A glutamate on a helix of TsaE, a tRNA threonylcarbamoyladenosine biosynthesis protein from unclassified Spirochaetota, sets a negative charge right beside a hydrophobic patch. The binder here, a nanobody, covers both. All structures and binding outcomes below come from computational prediction, not measurement.

Target sequence: MISEDMNKQSMIVHTPEQTIEIGKEFGSKLRGGEVVLLIGVLGCGKTTFAKGVGEALGIKEDILSPSFSIMNVYEGEKLELYHFDFYRLDDETEIDDLLSEYIYLPDSVTLIEWGEKVKNLIDKYIEISFVINDGERLIEIDTRCWSETLY

Starting nanobody: EVQLQASGGGFVQPGGSLRLSCAASGSSISSYAVGWFRQAPGKEREFVSAILRSPGAISYYADSVKGRFTISRDNSKNTVYLQMNSLRAEDTATYYCAPYDFVRFRPEYDYWGQGTQVTVSS

Predicted starting complex, target first:
């Protein structure tokens, strides 16, 4: 038994293919009900990571950023994927209204690009940060706000 | 279902090196992310290092071992290795390997198997 929760891990990536592979590994462990916040500047790898998650879920469609539609829905082999992008939306009430029907559902996973915008609205999530530091790209997974009892 | 067995521990002086092995049976180790964990006497078990599935073989480390430990995979021998260099007294522990749940930062199964003892003392 692990005596304290490991709740944060950081990985250096050098290529978009490595970002996809991390997304695939992450996606292969999803069980349903997870809410995942993707946090980082434009072009940092959020949608590339989401493509990896989609591959792990058996989604055959291309995973594209839903920046205009706000949300895309994809059907995987066992889980549905709700993919939000709040880049263009700042109104917390509108975000809450859009999001509330699509989180914590047992047969789905919710990925939220620009997920820092929802931290005042929800308190249970897996946080994935995409950081550029001294020319290196880091992917940081933080589970401090996630509880396994939800699924 | 994969079964993993840790081996290769021993006694070593501070500054020394050891290589631990995590050998798989029952299925191919290439199908699993693998994690190393350790437990010192009187302390709780902690994460050491993990390696993701092939291809890519992306690996990562607890801060306390970064730069000193290297995890690697040899699929032809169905084994994951942990090369431990610049060993310190605080690295003394029983080391375990397990199929790793990358989302939950814990073993995939509630089974640890036998560990391998590493003792670093002057």
């Amino acid at each position: 038994m692990i005596s304290e929760d490991m709740n944060k891990q950081s990985m250096i990536v050098h290529t978009p293919e490595q970002t996809i592979e991390i997304g695939k590994e992450f996606g292969s462990k999803l069980r349903g009900g997870e809410v995942v916040l993707l946090i980082g500047v434009l072009g940092c790898g959020k949608t590339t990571f989401a493509k990896g998650v989609g591959e792990a879920l058996g989604i055959k469609e291309d995973i594209l950023s839903p920046s205009f539609s706000i949300m895309n829905v994809y059907e995987g082999e066992k889980l549905e994927l709700y993919h939000f992008d709040f880049y263009r939306l700042d109104d917390e009430t509108e975000i809450d209204d859009l999001l509330s029907e699509y989180i914590y559902l047992p047969d789905s996973v919710t990925l939220i690009e620009w997920g820092e915008k929802v931290k005042n609205l929800i308190d249970k999530y897996i946080e994935i940060s995409f950081v550029i530091n001294d020319g290196e790209r880091l992917i940081e997974i933080d589970t401090r706000c996630w509880s396994e009892t939800l699924y | 279902e994969v079964q993993l067995q840790a081996s290769g521990g021993g006694f070593v002086q501070p500054g020394g090196s050891l290589r631990l092995s995590c050998a798989a049976s029952g299925s191919s180790i290439s199908s699993y992310a693998v994690g190393w964990f350790r437990q010192a006497p009187g302390k709780e078990r902690e994460f050491v290092s993990a390696i993701l599935r092939s291809p890519g073989a992306i690996s990562y480390y607890a801060d306390s071992v970064k730069g000193r430990f290297t995890i690697s995979r040899d699929n032809s021998k169905n084994t994951v290795y942990l090369q431990m260099n610049s060993l310190r007294a605080e690295d003394t522990a029983t080391y375990y390997c397990a199929p790793y749940d990358f989302v939950r930062f814990r073993p995939e199964y509630d089974y640890w198997g036998q560990g391998t003892q590493v003792t670093v003392s002057s």

Numbering runs sequentially along each chain, with no antibody scheme. The glutamate, target Glu25, forms a salt bridge with Arg53 in the binder's CDR2. From CDR3, Phe102 sits on the target's Met11, Ile22, Phe26 and Ile141, while Phe105 lies along target residues Met6 to Gln9. Each variant mutates the current lead, the best binder so far.

With tryptophan in place of Pro55 in CDR2 and arginine in place of Phe102, the first variant ranks worse than the start. It yields no reliable pose. Burying a charge in the hydrophobic patch is a plausible cost, but the bulky tryptophan could also contribute.

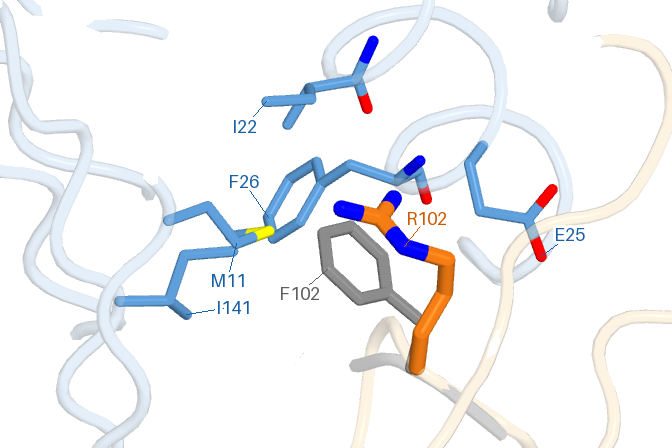
Arginine in place of Phe102, overlaid on the earlier pose near target Met11, Phe26 and Ile141, with the old side chain gray, the new one orange and target residues blue. Throughout, dashed lines are the polar contacts of just the one model drawn; the description keeps to bonds found in a majority of the models.

Phenylalanine in place of Arg106 in CDR3 scores below the starting design. The arginine pairs with target Glu148, which an uncharged ring cannot do. That loss may explain the result, though the new pose is uncertain.

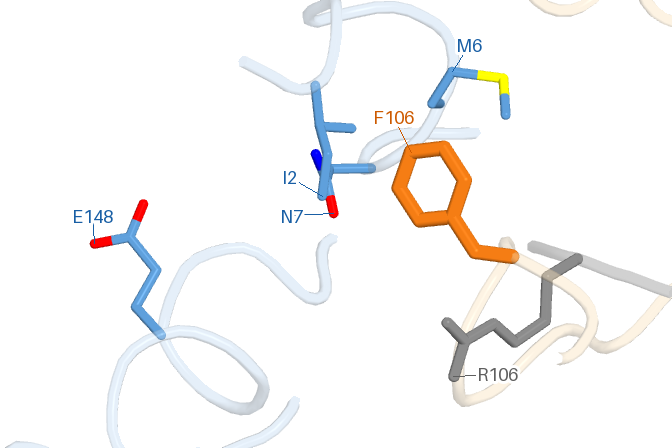
Phenylalanine in place of Arg106, with target Met6, Asn7 and Glu148.

Leucine in place of Phe102 ranks far better and becomes the current lead. It keeps the ring's contacts with target Met11, Glu25, Phe26 and Ile141, giving up Ile22. The contacts alone do not explain the gain; perhaps a smaller, more flexible hydrophobic group settles in more easily.

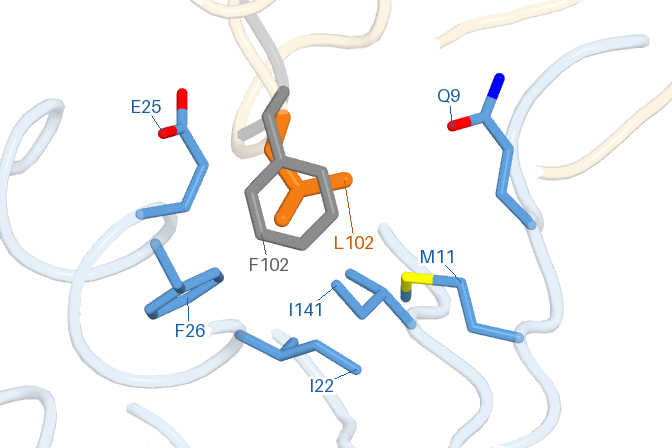
Leucine in place of Phe102, with target Met11, Ile22, Glu25, Phe26 and Ile141.

Serine in place of Ala57, together with leucine in place of Phe105, is predicted to improve binding greatly, and both are carried forward. Neither residue at CDR2 position 57 makes a lasting contact at this stage. Leu105 retains target Asn7, Lys8, Gln9, Ile141 and Thr143 but releases Met6, which the binder's Phe37 now meets. The leucine is the likelier cause, although this variant cannot separate the two mutations.

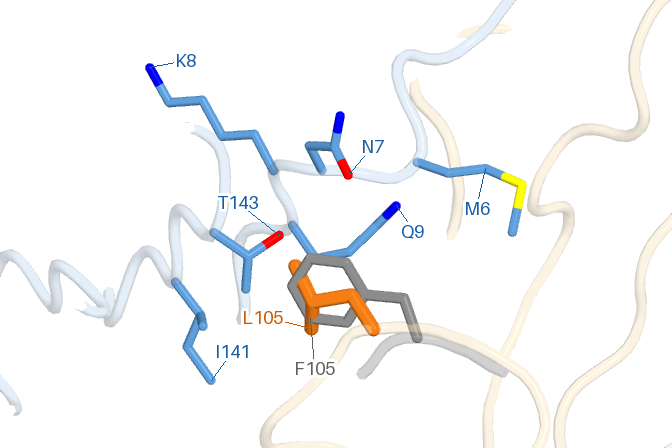
Leucine in place of Phe105, with target Met6 to Gln9, Ile141 and Thr143.

A variant with isoleucine in place of each of Leu52, Leu105 and Pro107 is far inferior by the score. In the current lead, Leu52 rests against target Ile22 and Glu25, Leu105 is closely surrounded, and Pro107 has no steady partner. No dependable pose emerges, so poorly fitting branches or a loosened CDR3 remain guesses.

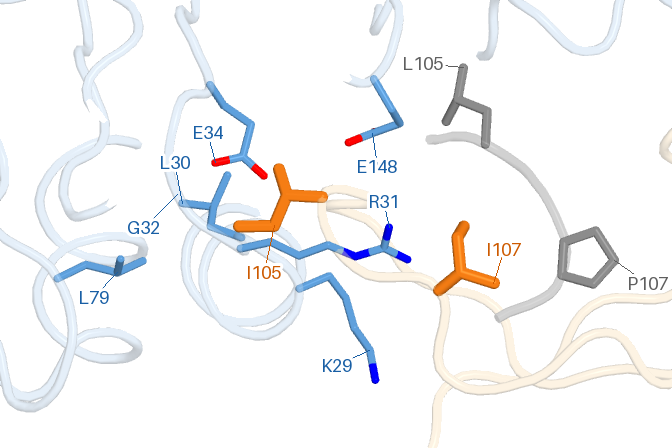
Isoleucine in place of Leu105 and Pro107, overlaid on the earlier pose with target Lys29, Arg31, Glu34 and Glu148.

Serine in place of Leu102 ranks far worse. The complex cannot be placed with confidence, but a small polar side chain presumably leaves target Met11, Phe26 and Ile141 poorly covered.

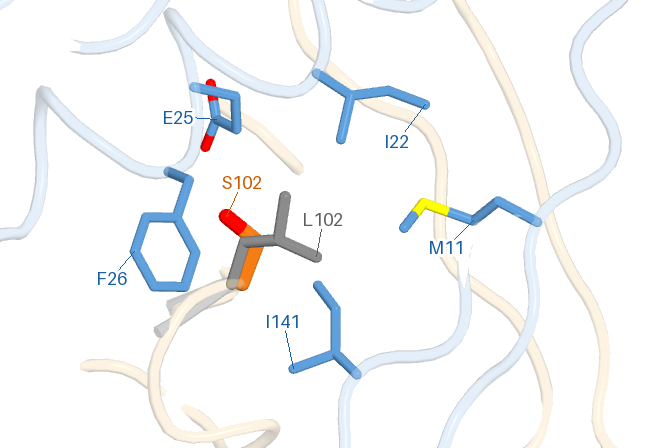
Serine in place of Leu102, with target Met11, Phe26 and Ile141.

Serine in place of Ala33, phenylalanine in place of Leu52 and asparagine in place of Tyr109 together score above the current lead, and all are kept. Ser33 in CDR1 hydrogen bonds to target Glu25, which alanine only grazed. Phe52 extends the leucine's packing to target Met11 and Glu21, while Asn109 in CDR3 brushes target Arg31. Any of these could contribute.

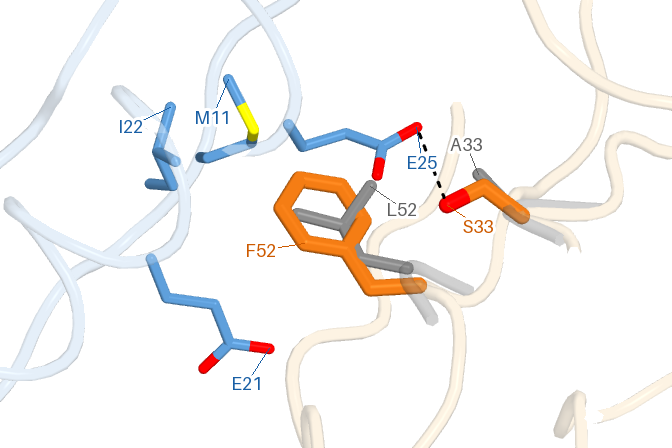
Phenylalanine in place of Leu52 and serine in place of Ala33, with target Met11, Glu21, Ile22 and Glu25.

Combining asparagine in place of Arg53, arginine in place of Gly56 and aspartate in place of Arg104 is predicted to impair binding severely. Arg104 in CDR3 forms salt bridges with target Glu34 and Glu148 and a hydrogen bond to the backbone of target Lys29. Aspartate loses these and brings a negative charge toward acidic partners. Asn53 also gives up the bridge to target Glu25, and Arg56 finds no stable contact.

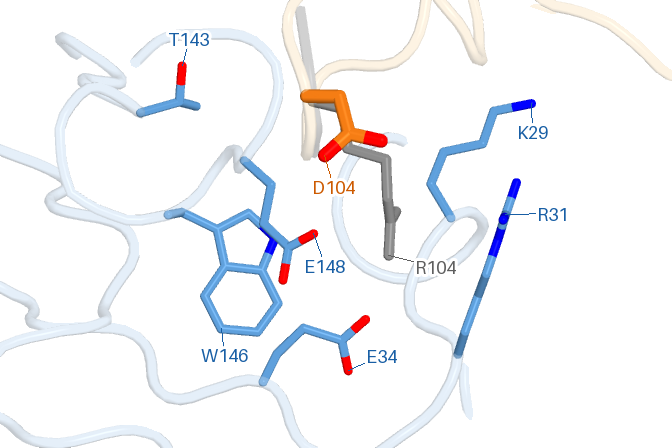
Aspartate in place of Arg104, with target Lys29, Arg31, Glu34 and Glu148.

With valine in place of Ile58 and phenylalanine in place of Leu105, the design scores far below the current lead. The shorter valine in CDR2 holds target Gln18 and Ile22 but loses Glu21. The ring regains target Met6, while binder Trp112 loses it and binder Val103 leaves target Leu30. This fits a preference for leucine at 105 without proving it.

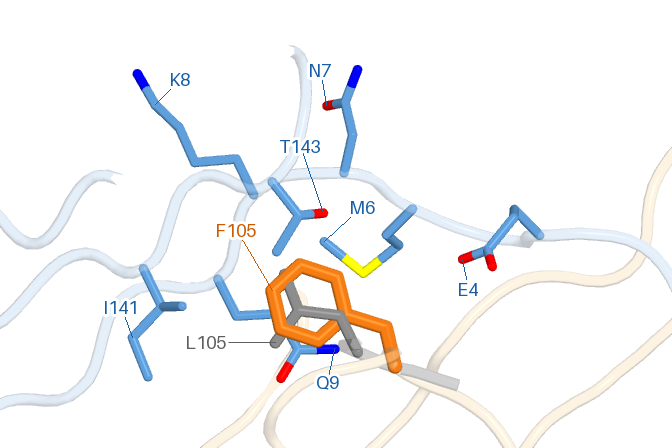
Phenylalanine in place of Leu105, with target Met6 to Gln9, Ile141 and Thr143.

Asparagine in place of Asp101 in CDR3 is inferior by the score. Similar in shape, the amide still lies against target Lys29 but cannot form the salt bridge to target Arg31, suggesting that the charge matters. Binder Arg104 also loses its hydrogen bond to the target backbone.

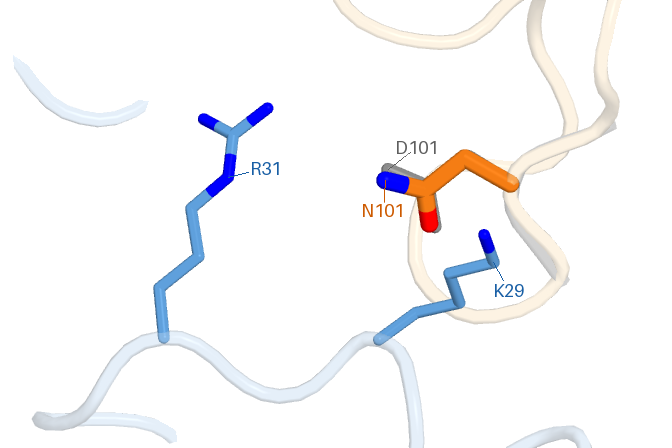
Asparagine in place of Asp101, with target Lys29 and Arg31.

Putting valine in place of Leu105 makes the design rank far worse. Of the leucine's target partners only Asn7 remains, so valine seems too short to span the gap to Ile141 and Thr143. Farther away, binder Arg53 loses its bridge to target Glu25.

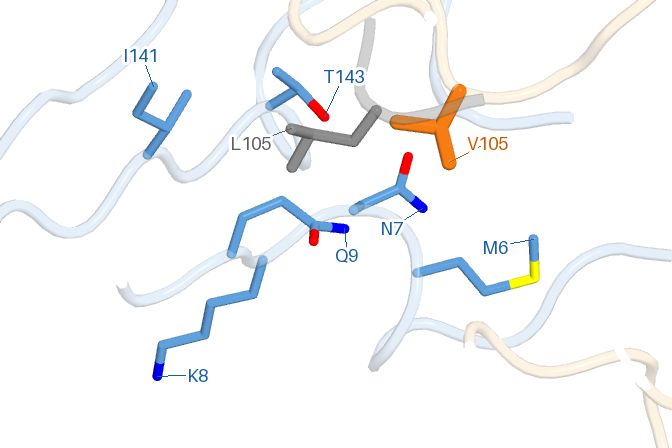
Valine in place of Leu105, with target Asn7, Gln9, Ile141 and Thr143.

Serine in place of Asp101 with isoleucine in place of Leu102 scores below the current lead. Isoleucine reaches the same target residues as leucine, whereas serine drops the bridge to target Arg31 and only skims Lys29. That echoes the asparagine result, although isoleucine's shape may matter too.

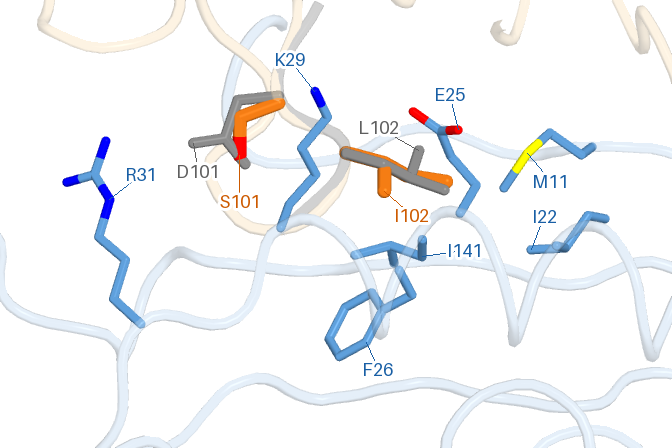
Isoleucine in place of Leu102 and serine in place of Asp101, with target Met11, Phe26, Lys29 and Arg31.

Asparagine in place of Tyr100 in CDR3 ranks about level and is not adopted. It turns a glancing contact with target Gln9 into a hydrogen bond, but binder Asp101 and Glu108 lose their bridges to target Arg31 and Lys29. The gains and losses may cancel.

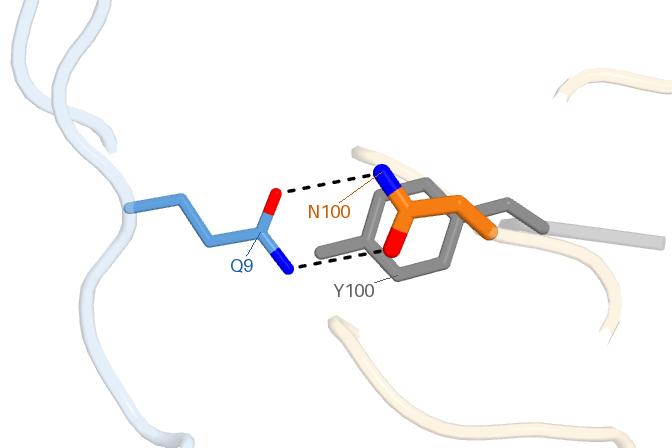
Asparagine in place of Tyr100, with target Gln9.

Isoleucine in place of Ser33, glutamate in place of Ile58 and arginine in place of Tyr100 give a variant far inferior by the score. Without a trustworthy pose, only chemistry offers clues: isoleucine lacks the hydroxyl that bonds to target Glu25, and glutamate would bring a like charge near target Glu21.

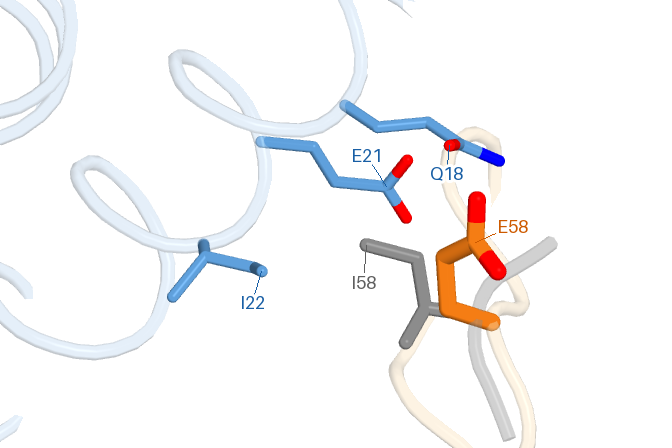
Glutamate in place of Ile58, overlaid on the earlier pose with target Gln18, Glu21 and Ile22.

Tyrosine in place of Arg53 is predicted to impair binding. The ring leans on target Glu25 but forfeits the salt bridge to it and a hydrogen bond to target Ser28. New hydrogen bonds from binder Ser54 and Asn109 apparently do not compensate.

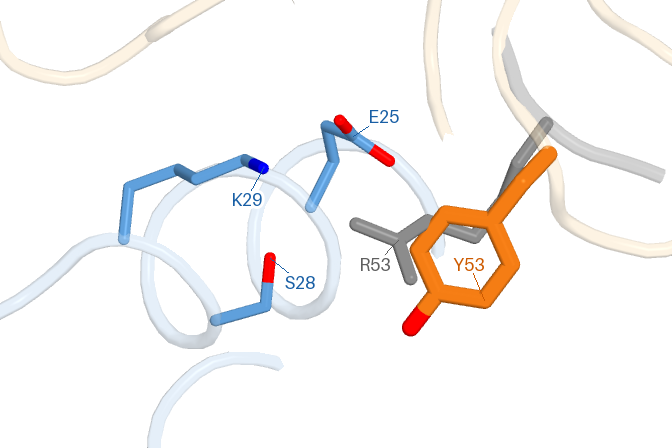
Tyrosine in place of Arg53, with target Glu25, Ser28 and Lys29.

Leucine in place of Phe52 scores about the same, so the current lead stands. Packing shrinks to target Glu25 alone, while binder Tyr100 and the Leu105 backbone gain hydrogen bonds to target Gln9. The ring therefore seems dispensable, hinting that Ser33 or Asn109 supplied the earlier gain.

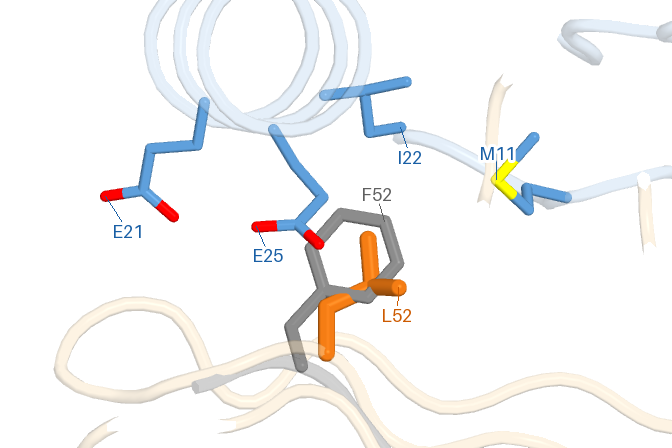
Leucine in place of Phe52, with target Met11, Glu21, Ile22 and Glu25.

The best design overall carries Ser33, Phe52, Ser57, Leu102, Leu105 and Asn109. It ranks far better than the start, and its interface is predicted with confidence.

Final nanobody: EVQLQASGGGFVQPGGSLRLSCAASGSSISSYSVGWFRQAPGKEREFVSAIFRSPGSISYYADSVKGRFTISRDNSKNTVYLQMNSLRAEDTATYYCAPYDLVRLRPENDYWGQGTQVTVSS

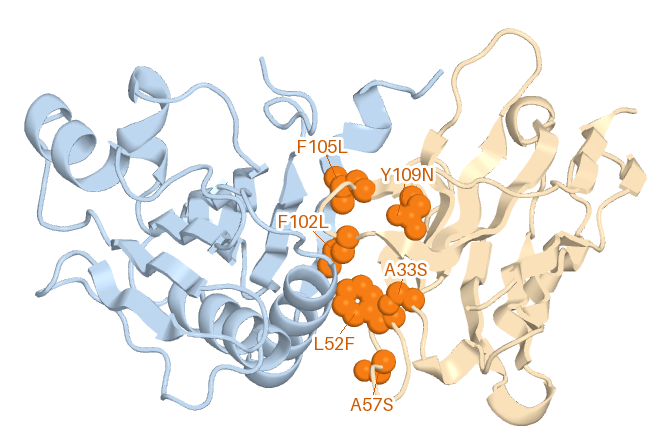
The final complex, with the target pale blue, the binder pale orange and side chains that differ from the start as orange spheres.

Against this target, the predictions favor medium-sized hydrophobic side chains at binder positions 102 and 105. Leucine at 102 covers target Met11, Phe26 and Ile141, and leucine at 105 reaches from target Asn7 across to Thr143. Position 52 accepts leucine or phenylalanine, while Ile58 lies against the target helix.

Around this core, they favor complementary polar groups on the binder: Arg53, and possibly Ser33, for target Glu25, and Asp101 for target Arg31. Arginine is also preferred at 106 and, on less direct evidence, at 104, which pairs with target Glu34 and Glu148. The changes to avoid are serine or phenylalanine at 102, valine and probably phenylalanine at 105, and mutations that remove or reverse those surrounding charges.